The starting design was an 84-residue helical minibinder that lay with its second and third helices against its target, a non-heme iron oxygenase ferredoxin subunit from Betaproteobacteria.

Target sequence: MNTNWTDLMPLTDSFEGEVVRVELANKNLAIYQINGKVYCTDNQCTHGNALLSDGVIDGYEIECPFHQGRFDIRDGRVMCDPAEKALKSYPILIKEDRIWVDLN

Starting binder sequence: SEEEKNEAFLRLLERLIEENRSRPRIQRRLEIYYRRQQAIMAIRNPAKRRRGAQRLRRKVGLFMSIDSEFFSEEALEEIRRLEQ

A model of the two together, with the target as the first chain:
């Protein structure tokens, strides 16, 4: 369980106020940095085939590029109706100047 | 030059914001992009600044293509040039 940390990317490739995509074999992830802290959710918007890495960060919210659905980046919960499904969010660990994620 | 692209892109965003004053959803998105561009231009590390600027130009290009009915053909062409 806690031994399943996956190495994603160098911390230096994440910037304040940016969202970036990280693709793994069977996962597409969005990595955010806000106020010096890194967050991770699924990158697929729950409303369709849009990617949140193409969207807009506003405070702690990410807005989908196509449907204007908004989600809290910190825990994935829906912030704007009519979205019904939260994003899955994942724990992040910063170690050795790299970003690690728990995909369980 | 990257500096010239950054300044041209900022001016494009300013024009688009003014042109879309009557469209709150479009104006709000453009204002967020404008503030993001200003923040990117203040990044001291040149490689990070360049990467951030390139990503933002592509993101705005996608946004404008999705909502292309609100933008002139000249503006659409300008963002495409800035994405190169």
């Amino acid at each position: 369980m806690n031994t399943n940390w996956t190495d994603l990317m160098p911390l230096t490739d994440s910037f304040e106020g940016e969202v970036v995509r990280v693709e793994l074999a069977n996962k597409n992830l969005a990595i955010y940095q806000i106020n010096g802290k890194v967050y991770c959710t699924d990158n697929q918007c729950t409303h369709g085939n849009a990617l949140l890495s193409d969207g807009v960060i506003d405070g702690y919210e990410i807005e989908c590029p196509f449907h204007q659905g908004r989600f809290d980046i910190r825990d994935g919960r829906v912030m704007c109706d009519p979205a019904e499904k939260a994003l899955k969010s994942y724990p992040i660990l910063i170690k050795e100047d790299r970003i690690w994620v728990d995909l369980n | 030059s990257e500096e010239e692209k950054n300044e041209a892109f900022l001016r494009l965003l300013e024009r688009l914001i003014e042109e879309n004053r009557s469209r709150p959803r479009i104006q709000r998105r453009l204002e967020i992009y404008y503030r993001r561009q200003q923040a990117i231009m203040a990044i001291r590390n040149p490689a990070k600044r360049r990467r951030g600027a390139q990503r933002l130009r592509r993101k705005v290009g996608l946004f404008m293509s999705i909502d292309s009915e609100f933008f002139s053909e000249e503006a659409l062409e300008e963002i495409r040039r800035l994405e190169q």

All structures and binding changes described here were computed predictions, not measurements.

On helix 2 of the binder, Arg29, Ile32 and Tyr33 gathered around the target's Val56. Binder Arg28 formed salt bridges with target Asp58 and Glu63, Arg29 also paired with Glu63, and Arg36 reached the target's Glu16 to Glu18 stretch. On helix 3, binder Lys48 and Arg51 rested against target Phe15, Lys59 and Leu62 against target Asp54, and Ile66 against target Phe66. The site thus combined acidic side chains with exposed hydrophobic ones. Each trial edited the best design so far.

Grafting Arg25Glu/Leu62Met onto the starting design left its predicted grip on the target about the same. Glutamate gave up the contact that Arg25 had made with target Gln68, while methionine lay against target Asp54 much as leucine had. The Gln68 contact appeared dispensable, although the edits could have offset each other. Neither was kept.

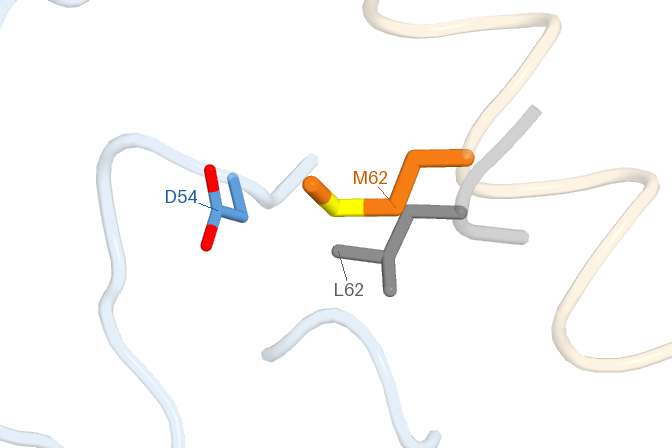
Leu62Met beside target Asp54, with the old side chain in gray, the new one in orange and the target residue in blue. Each close-up shows one of several predicted models, with close polar atoms joined by dashes; the description keeps to bonds found in a majority of the models.

The Gly52Trp variant far outperformed the starting design in modelled binding. Glycine, on helix 3, had only grazed target Phe15 and Glu18, whereas tryptophan spread across Ser14, Phe15, Glu18 and Val20. Binder Ile43 also met Phe15 as Lys48 and Arg51 eased away from it, and binder Arg29 lost a hydrogen bond to the backbone of target Cys64. The broad indole ring probably filled an empty space and buried hydrophobic surface. This became the best design so far.

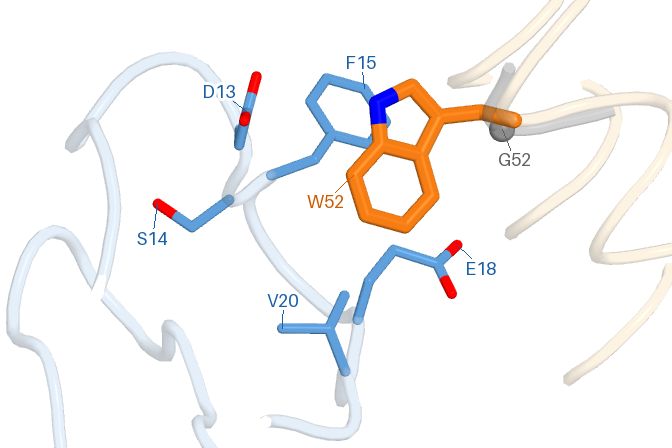
Gly52Trp with target Asp13, Ser14, Phe15, Glu18 and Val20.

When Lys48Leu/Lys59Thr was set against the best design so far, its predicted binding was far inferior. Binder position 48 was marginal to the interface with either residue. Lys59, however, had lain along target Asp54 and hydrogen-bonded to the backbone of Ser53 and Gly55, a segment that the short threonine scarcely reached. That loss was the likelier cause, though the pairing did not isolate it.

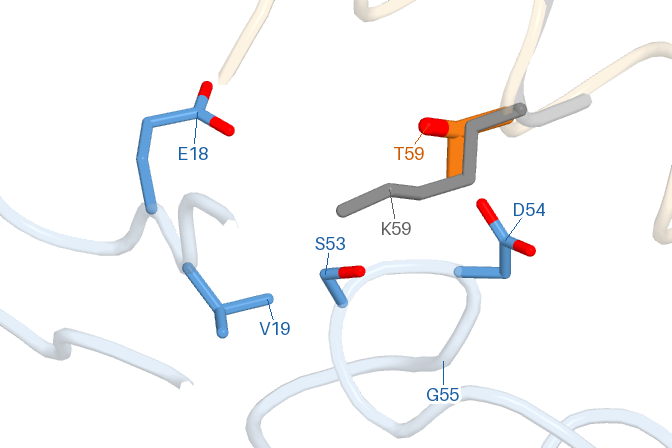
Lys59Thr with target Glu18, Val19, Ser53, Asp54 and Gly55.

For Gln54Arg, the computed effect on binding was essentially null. Neither side chain at this helix 3 position made a lasting contact with the target, suggesting that extra positive charge offered little without an acidic partner in reach. Glutamine stayed.

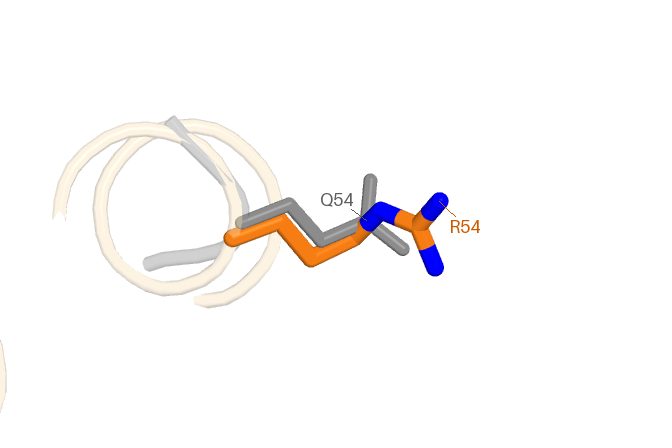
Gln54Arg, with no target residue near enough to be drawn.

With Arg51Glu in place, the target was expected to be held about as tightly as before. The charge reversal on helix 3 removed a salt bridge to target Asp13, but binder Lys48 took over that partner and also bonded to the backbone of target Thr12. This exchange may have covered the loss. The edit was not carried forward.

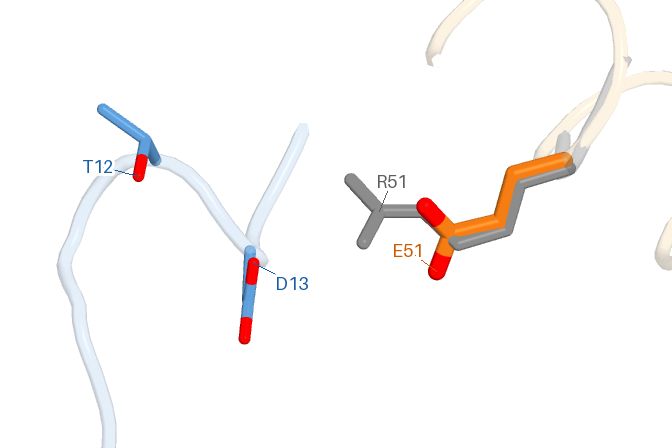
Arg51Glu with target Thr12 and Asp13.

Introducing Arg25Thr/Ile32Val loosened the predicted grip on the target. Threonine lost the contact with target Gln68, while valine still met target Val56 and Asp58. Gains elsewhere, including a salt bridge from binder Lys59 to target Glu18, did not compensate. Because Arg25 had been replaced earlier without evident cost, thinner packing by the smaller valine was a plausible but unproven explanation.

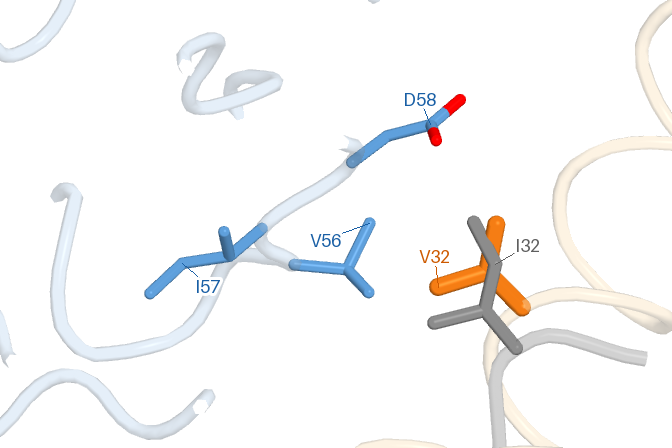
Ile32Val with target Val56, Ile57 and Asp58.

The Lys59His variant underperformed the best design so far by a wide margin in computed binding. Histidine preserved the contact with target Asp54 and the hydrogen bond to the Ser53 backbone, but lost the bond to Gly55. Being shorter and mostly uncharged, it probably made a poor substitute for a flexible, positive side chain on this acidic surface.

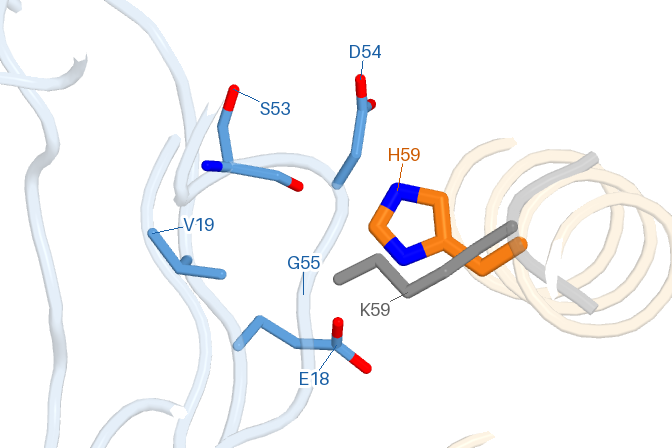
Lys59His with target Glu18, Val19, Ser53, Asp54 and Gly55.

Compared with the best design so far, Leu76Ile was practically indistinguishable in predicted binding. The position lay on helix 4 of the binder, where neither isomer engaged the target, and leucine was retained.

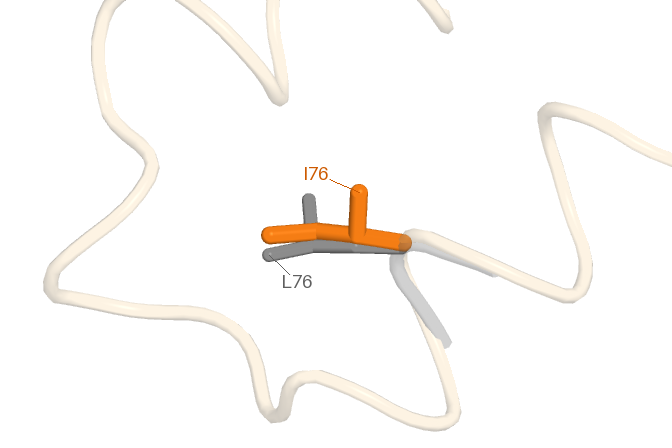
Leu76Ile, with no target residue close enough to show.

The modelled effect of Lys59Arg on binding was unfavorable. Arginine stayed against target Asp54 and formed a salt bridge with Glu18, but surrendered the backbone hydrogen bonds to Ser53 and Gly55. Keeping the charge may explain why it cost less than histidine. Charge alone seemed insufficient, however, and lysine's compact ammonium group apparently fitted these backbone carbonyls better than a flat guanidinium group.

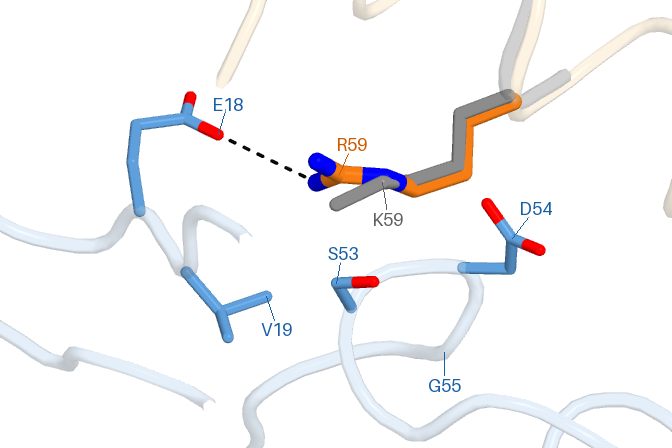
Lys59Arg with target Glu18, Val19, Ser53, Asp54 and Gly55.

With Ile32Ala, the binder was expected to hold the target far more weakly. Isoleucine had covered target Val56 and Asp58, whereas alanine only brushed Val56. This single edit showed that the helix 2 side chain mattered, most likely by burying nonpolar surface on the target strand, and it strengthened the earlier suspicion about valine.

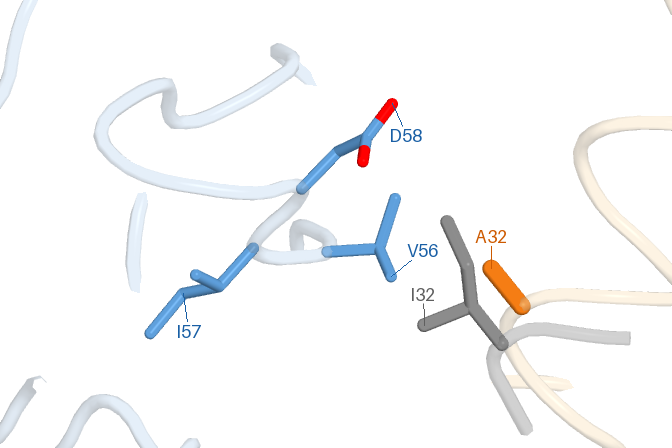
Ile32Ala with target Val56, Ile57 and Asp58.

Grafting Arg55Pro/Leu62Phe onto the best design so far greatly loosened its modelled grip. Phenylalanine kept the contact with target Asp54 and added Phe66, while proline lost only a glancing touch on target Val20, so the contacts did not explain the decline. Proline lacks a backbone amide hydrogen and may have disrupted helix 3, although harm from the bulkier phenylalanine could not be excluded.

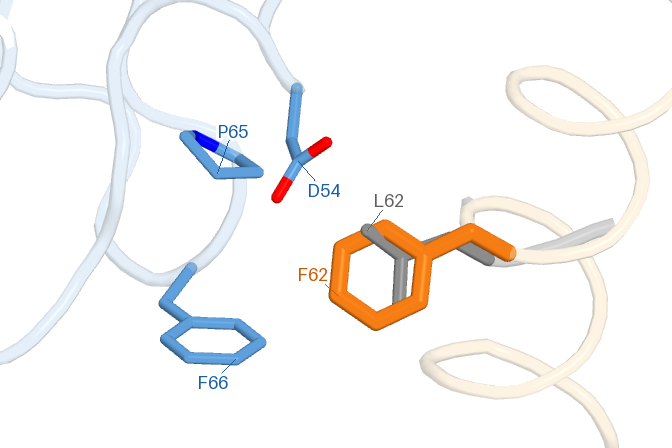
Leu62Phe with target Asp54, Pro65 and Phe66.

In predicted binding, Arg36Gln/Ala39Leu outperformed the best design so far. Glutamine replaced the salt bridge to target Glu18 with a hydrogen bond and kept the bond to the Glu16 backbone, though not that to Gly17. One turn along helix 2, leucine settled against target Phe15 and Glu16, where alanine had hardly reached Phe15. Binder Ile40 also joined the packing around that ring. Fuller burial of Phe15 was a reasonable explanation, but neither edit could be credited alone. Both were carried forward with Trp52.

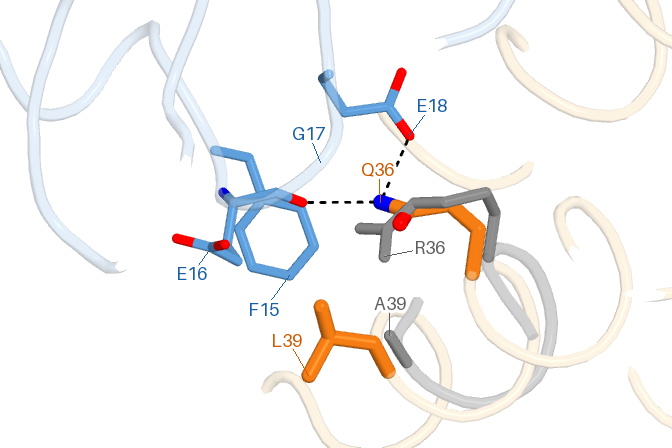
Arg36Gln/Ala39Leu with target Phe15, Glu16, Gly17 and Glu18.

When Asp67Tyr/Ser68Gly was set against this new best design, its computed binding was much the same. Both binder loop positions had been free of stable contacts. Tyrosine now leaned on target Gln68 and hydrogen-bonded to it, binder Arg25 bonded to it too, and glycine remained unengaged. Added contacts at this edge of the site brought no evident benefit, and the pair was set aside.

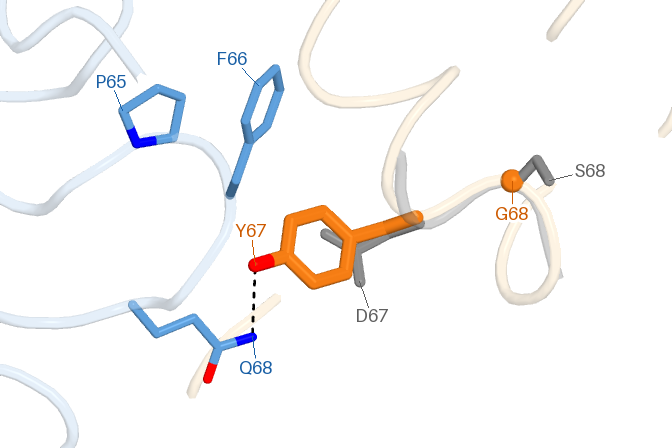
Asp67Tyr/Ser68Gly with target Pro65, Phe66 and Gln68.

For Gln36Gly, the predicted effect on binding was strongly unfavorable. The packing and hydrogen bonds along target Glu16 to Glu18 disappeared, binder Leu39 came off Glu16, and the binder shifted on the target. Glutamine therefore seemed to help position helix 2, which the flexible glycine may also have destabilized.

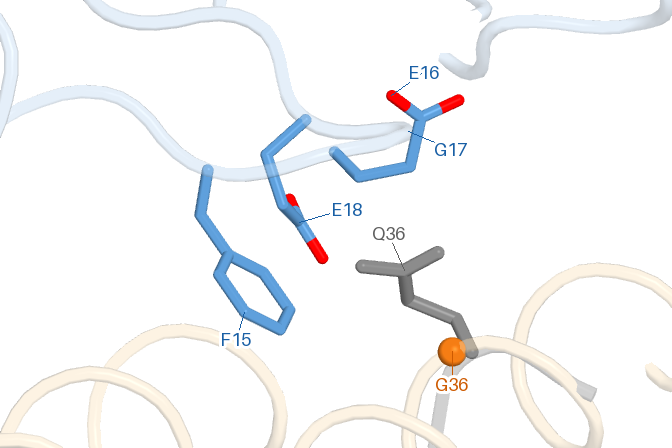
Gln36Gly with target Phe15, Glu16, Gly17 and Glu18.

With Arg29His/Ile32Asp, the target was expected to be held much more weakly. Both original residues had rested on target Val56, with Arg29 also bridging to target Glu63 and Ile32 touching target Asp58. The variant could not be placed reliably, so its contacts were unknown. Aspartate beside Asp58 would invite repulsion, and histidine would probably weaken the pairing with Glu63.

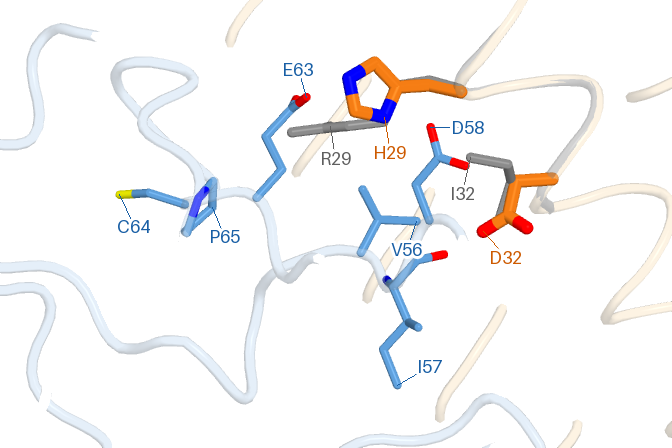
Arg29His/Ile32Asp laid onto the earlier design's pose, with target Val56, Asp58, Glu63 and their neighbors.

Introducing Ile32Phe/Trp52Tyr sharply loosened the predicted grip. Again no dependable bound arrangement emerged. Phenylalanine may have been too bulky for isoleucine's place against target Val56 and Asp58, and tyrosine may have covered less of the surface around target Phe15 and Val20 than tryptophan. The two effects could not be separated.

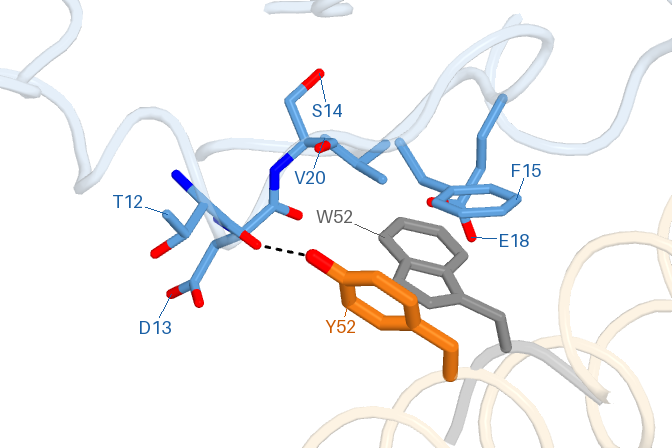
Trp52Tyr with target Thr12 to Phe15, Glu18 and Val20.

The Arg28Gln/Leu39Ile variant fell far short of the best design so far in modelled binding. Neutral glutamine lost the salt bridge to target Asp58, and isoleucine kept target Phe15 but lost Glu16. Binder Ile40 also left Phe15, while binder Lys59 lost its bond to the target's Ser53 backbone. Either the missing charge or isoleucine's branching close to the helix backbone could have been responsible.

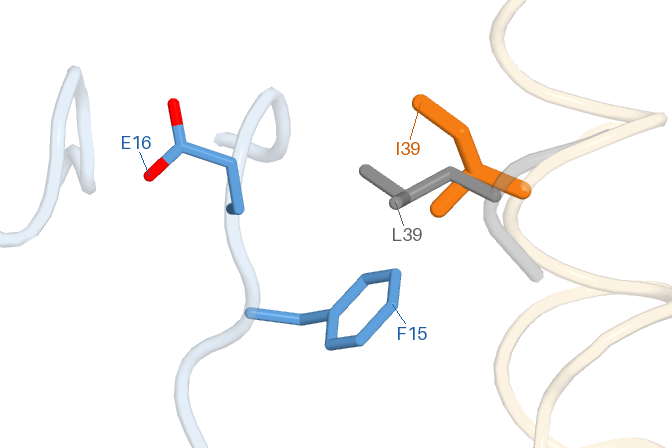
Leu39Ile with target Phe15 and Glu16.

The computed effect of Gln36Thr on binding was strongly unfavorable. Threonine still touched target Glu18, but no longer hydrogen-bonded to it or to the Glu16 backbone. Binder Leu39 and Trp52 also lost contact with target Glu16 and Asp13, respectively. Since arginine and glutamine had both reached that backbone, while glycine and threonine had not, the position seemed to need length as well as polarity.

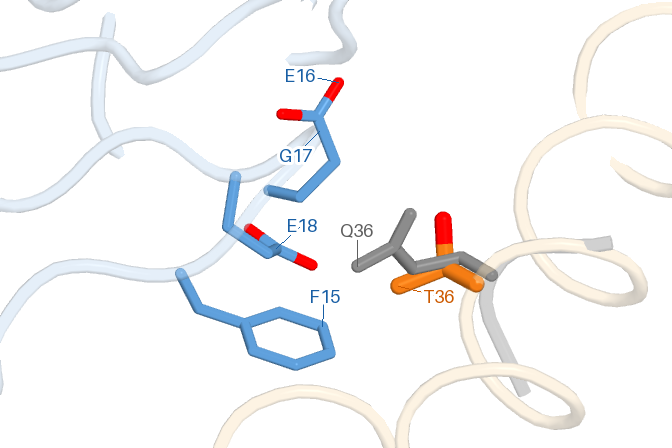
Gln36Thr with target Phe15, Glu16, Gly17 and Glu18.

The best design overall was Arg36Gln/Ala39Leu/Gly52Trp. It was predicted to bind far better than the starting design, and its interface was modelled with confidence.

Final binder sequence: SEEEKNEAFLRLLERLIEENRSRPRIQRRLEIYYRQQQLIMAIRNPAKRRRWAQRLRRKVGLFMSIDSEFFSEEALEEIRRLEQ

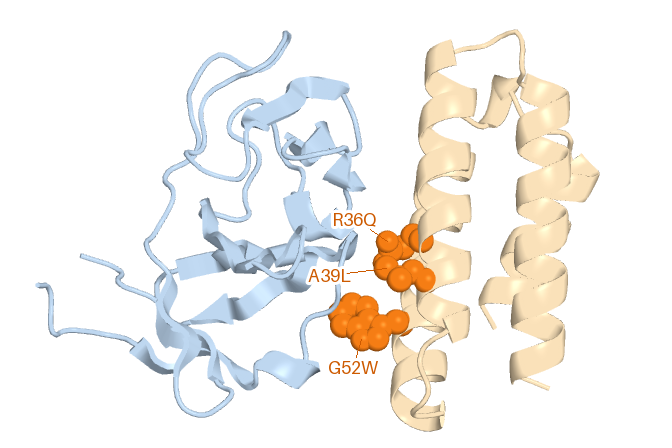
The final complex, with the target in pale blue, the binder in pale orange and the side chains that differ from the start as orange spheres.

Taken together, the predictions favored a binder that covered the target's exposed hydrophobic residues with well-fitted side chains. Tryptophan at binder position 52, lying over target Phe15 and Val20, gave the clearest gain, and binder Leu39, Ile40 and Ile43 completed the enclosure of Phe15. Over target Val56, isoleucine was the preferred residue at binder position 32.

Around this packing, the predictions favored long polar side chains able to reach the target's backbone and acidic groups. These were glutamine at binder position 36 for target Glu16 and Glu18, and lysine at 59 for target Ser53 and Gly55. In the final model, binder Arg28, Arg29 and Arg55 also paired with target Asp58, Glu63 and Glu18, respectively, although none was tested alone. The changes to avoid were shortening binder residue 32 or 36 and replacing Lys59, even with arginine. Paired edits also cast doubt on an acidic or aromatic residue at 32, isoleucine at 39, tyrosine at 52 and proline within helix 3. Edits at the rim or away from the interface offered no predicted advantage.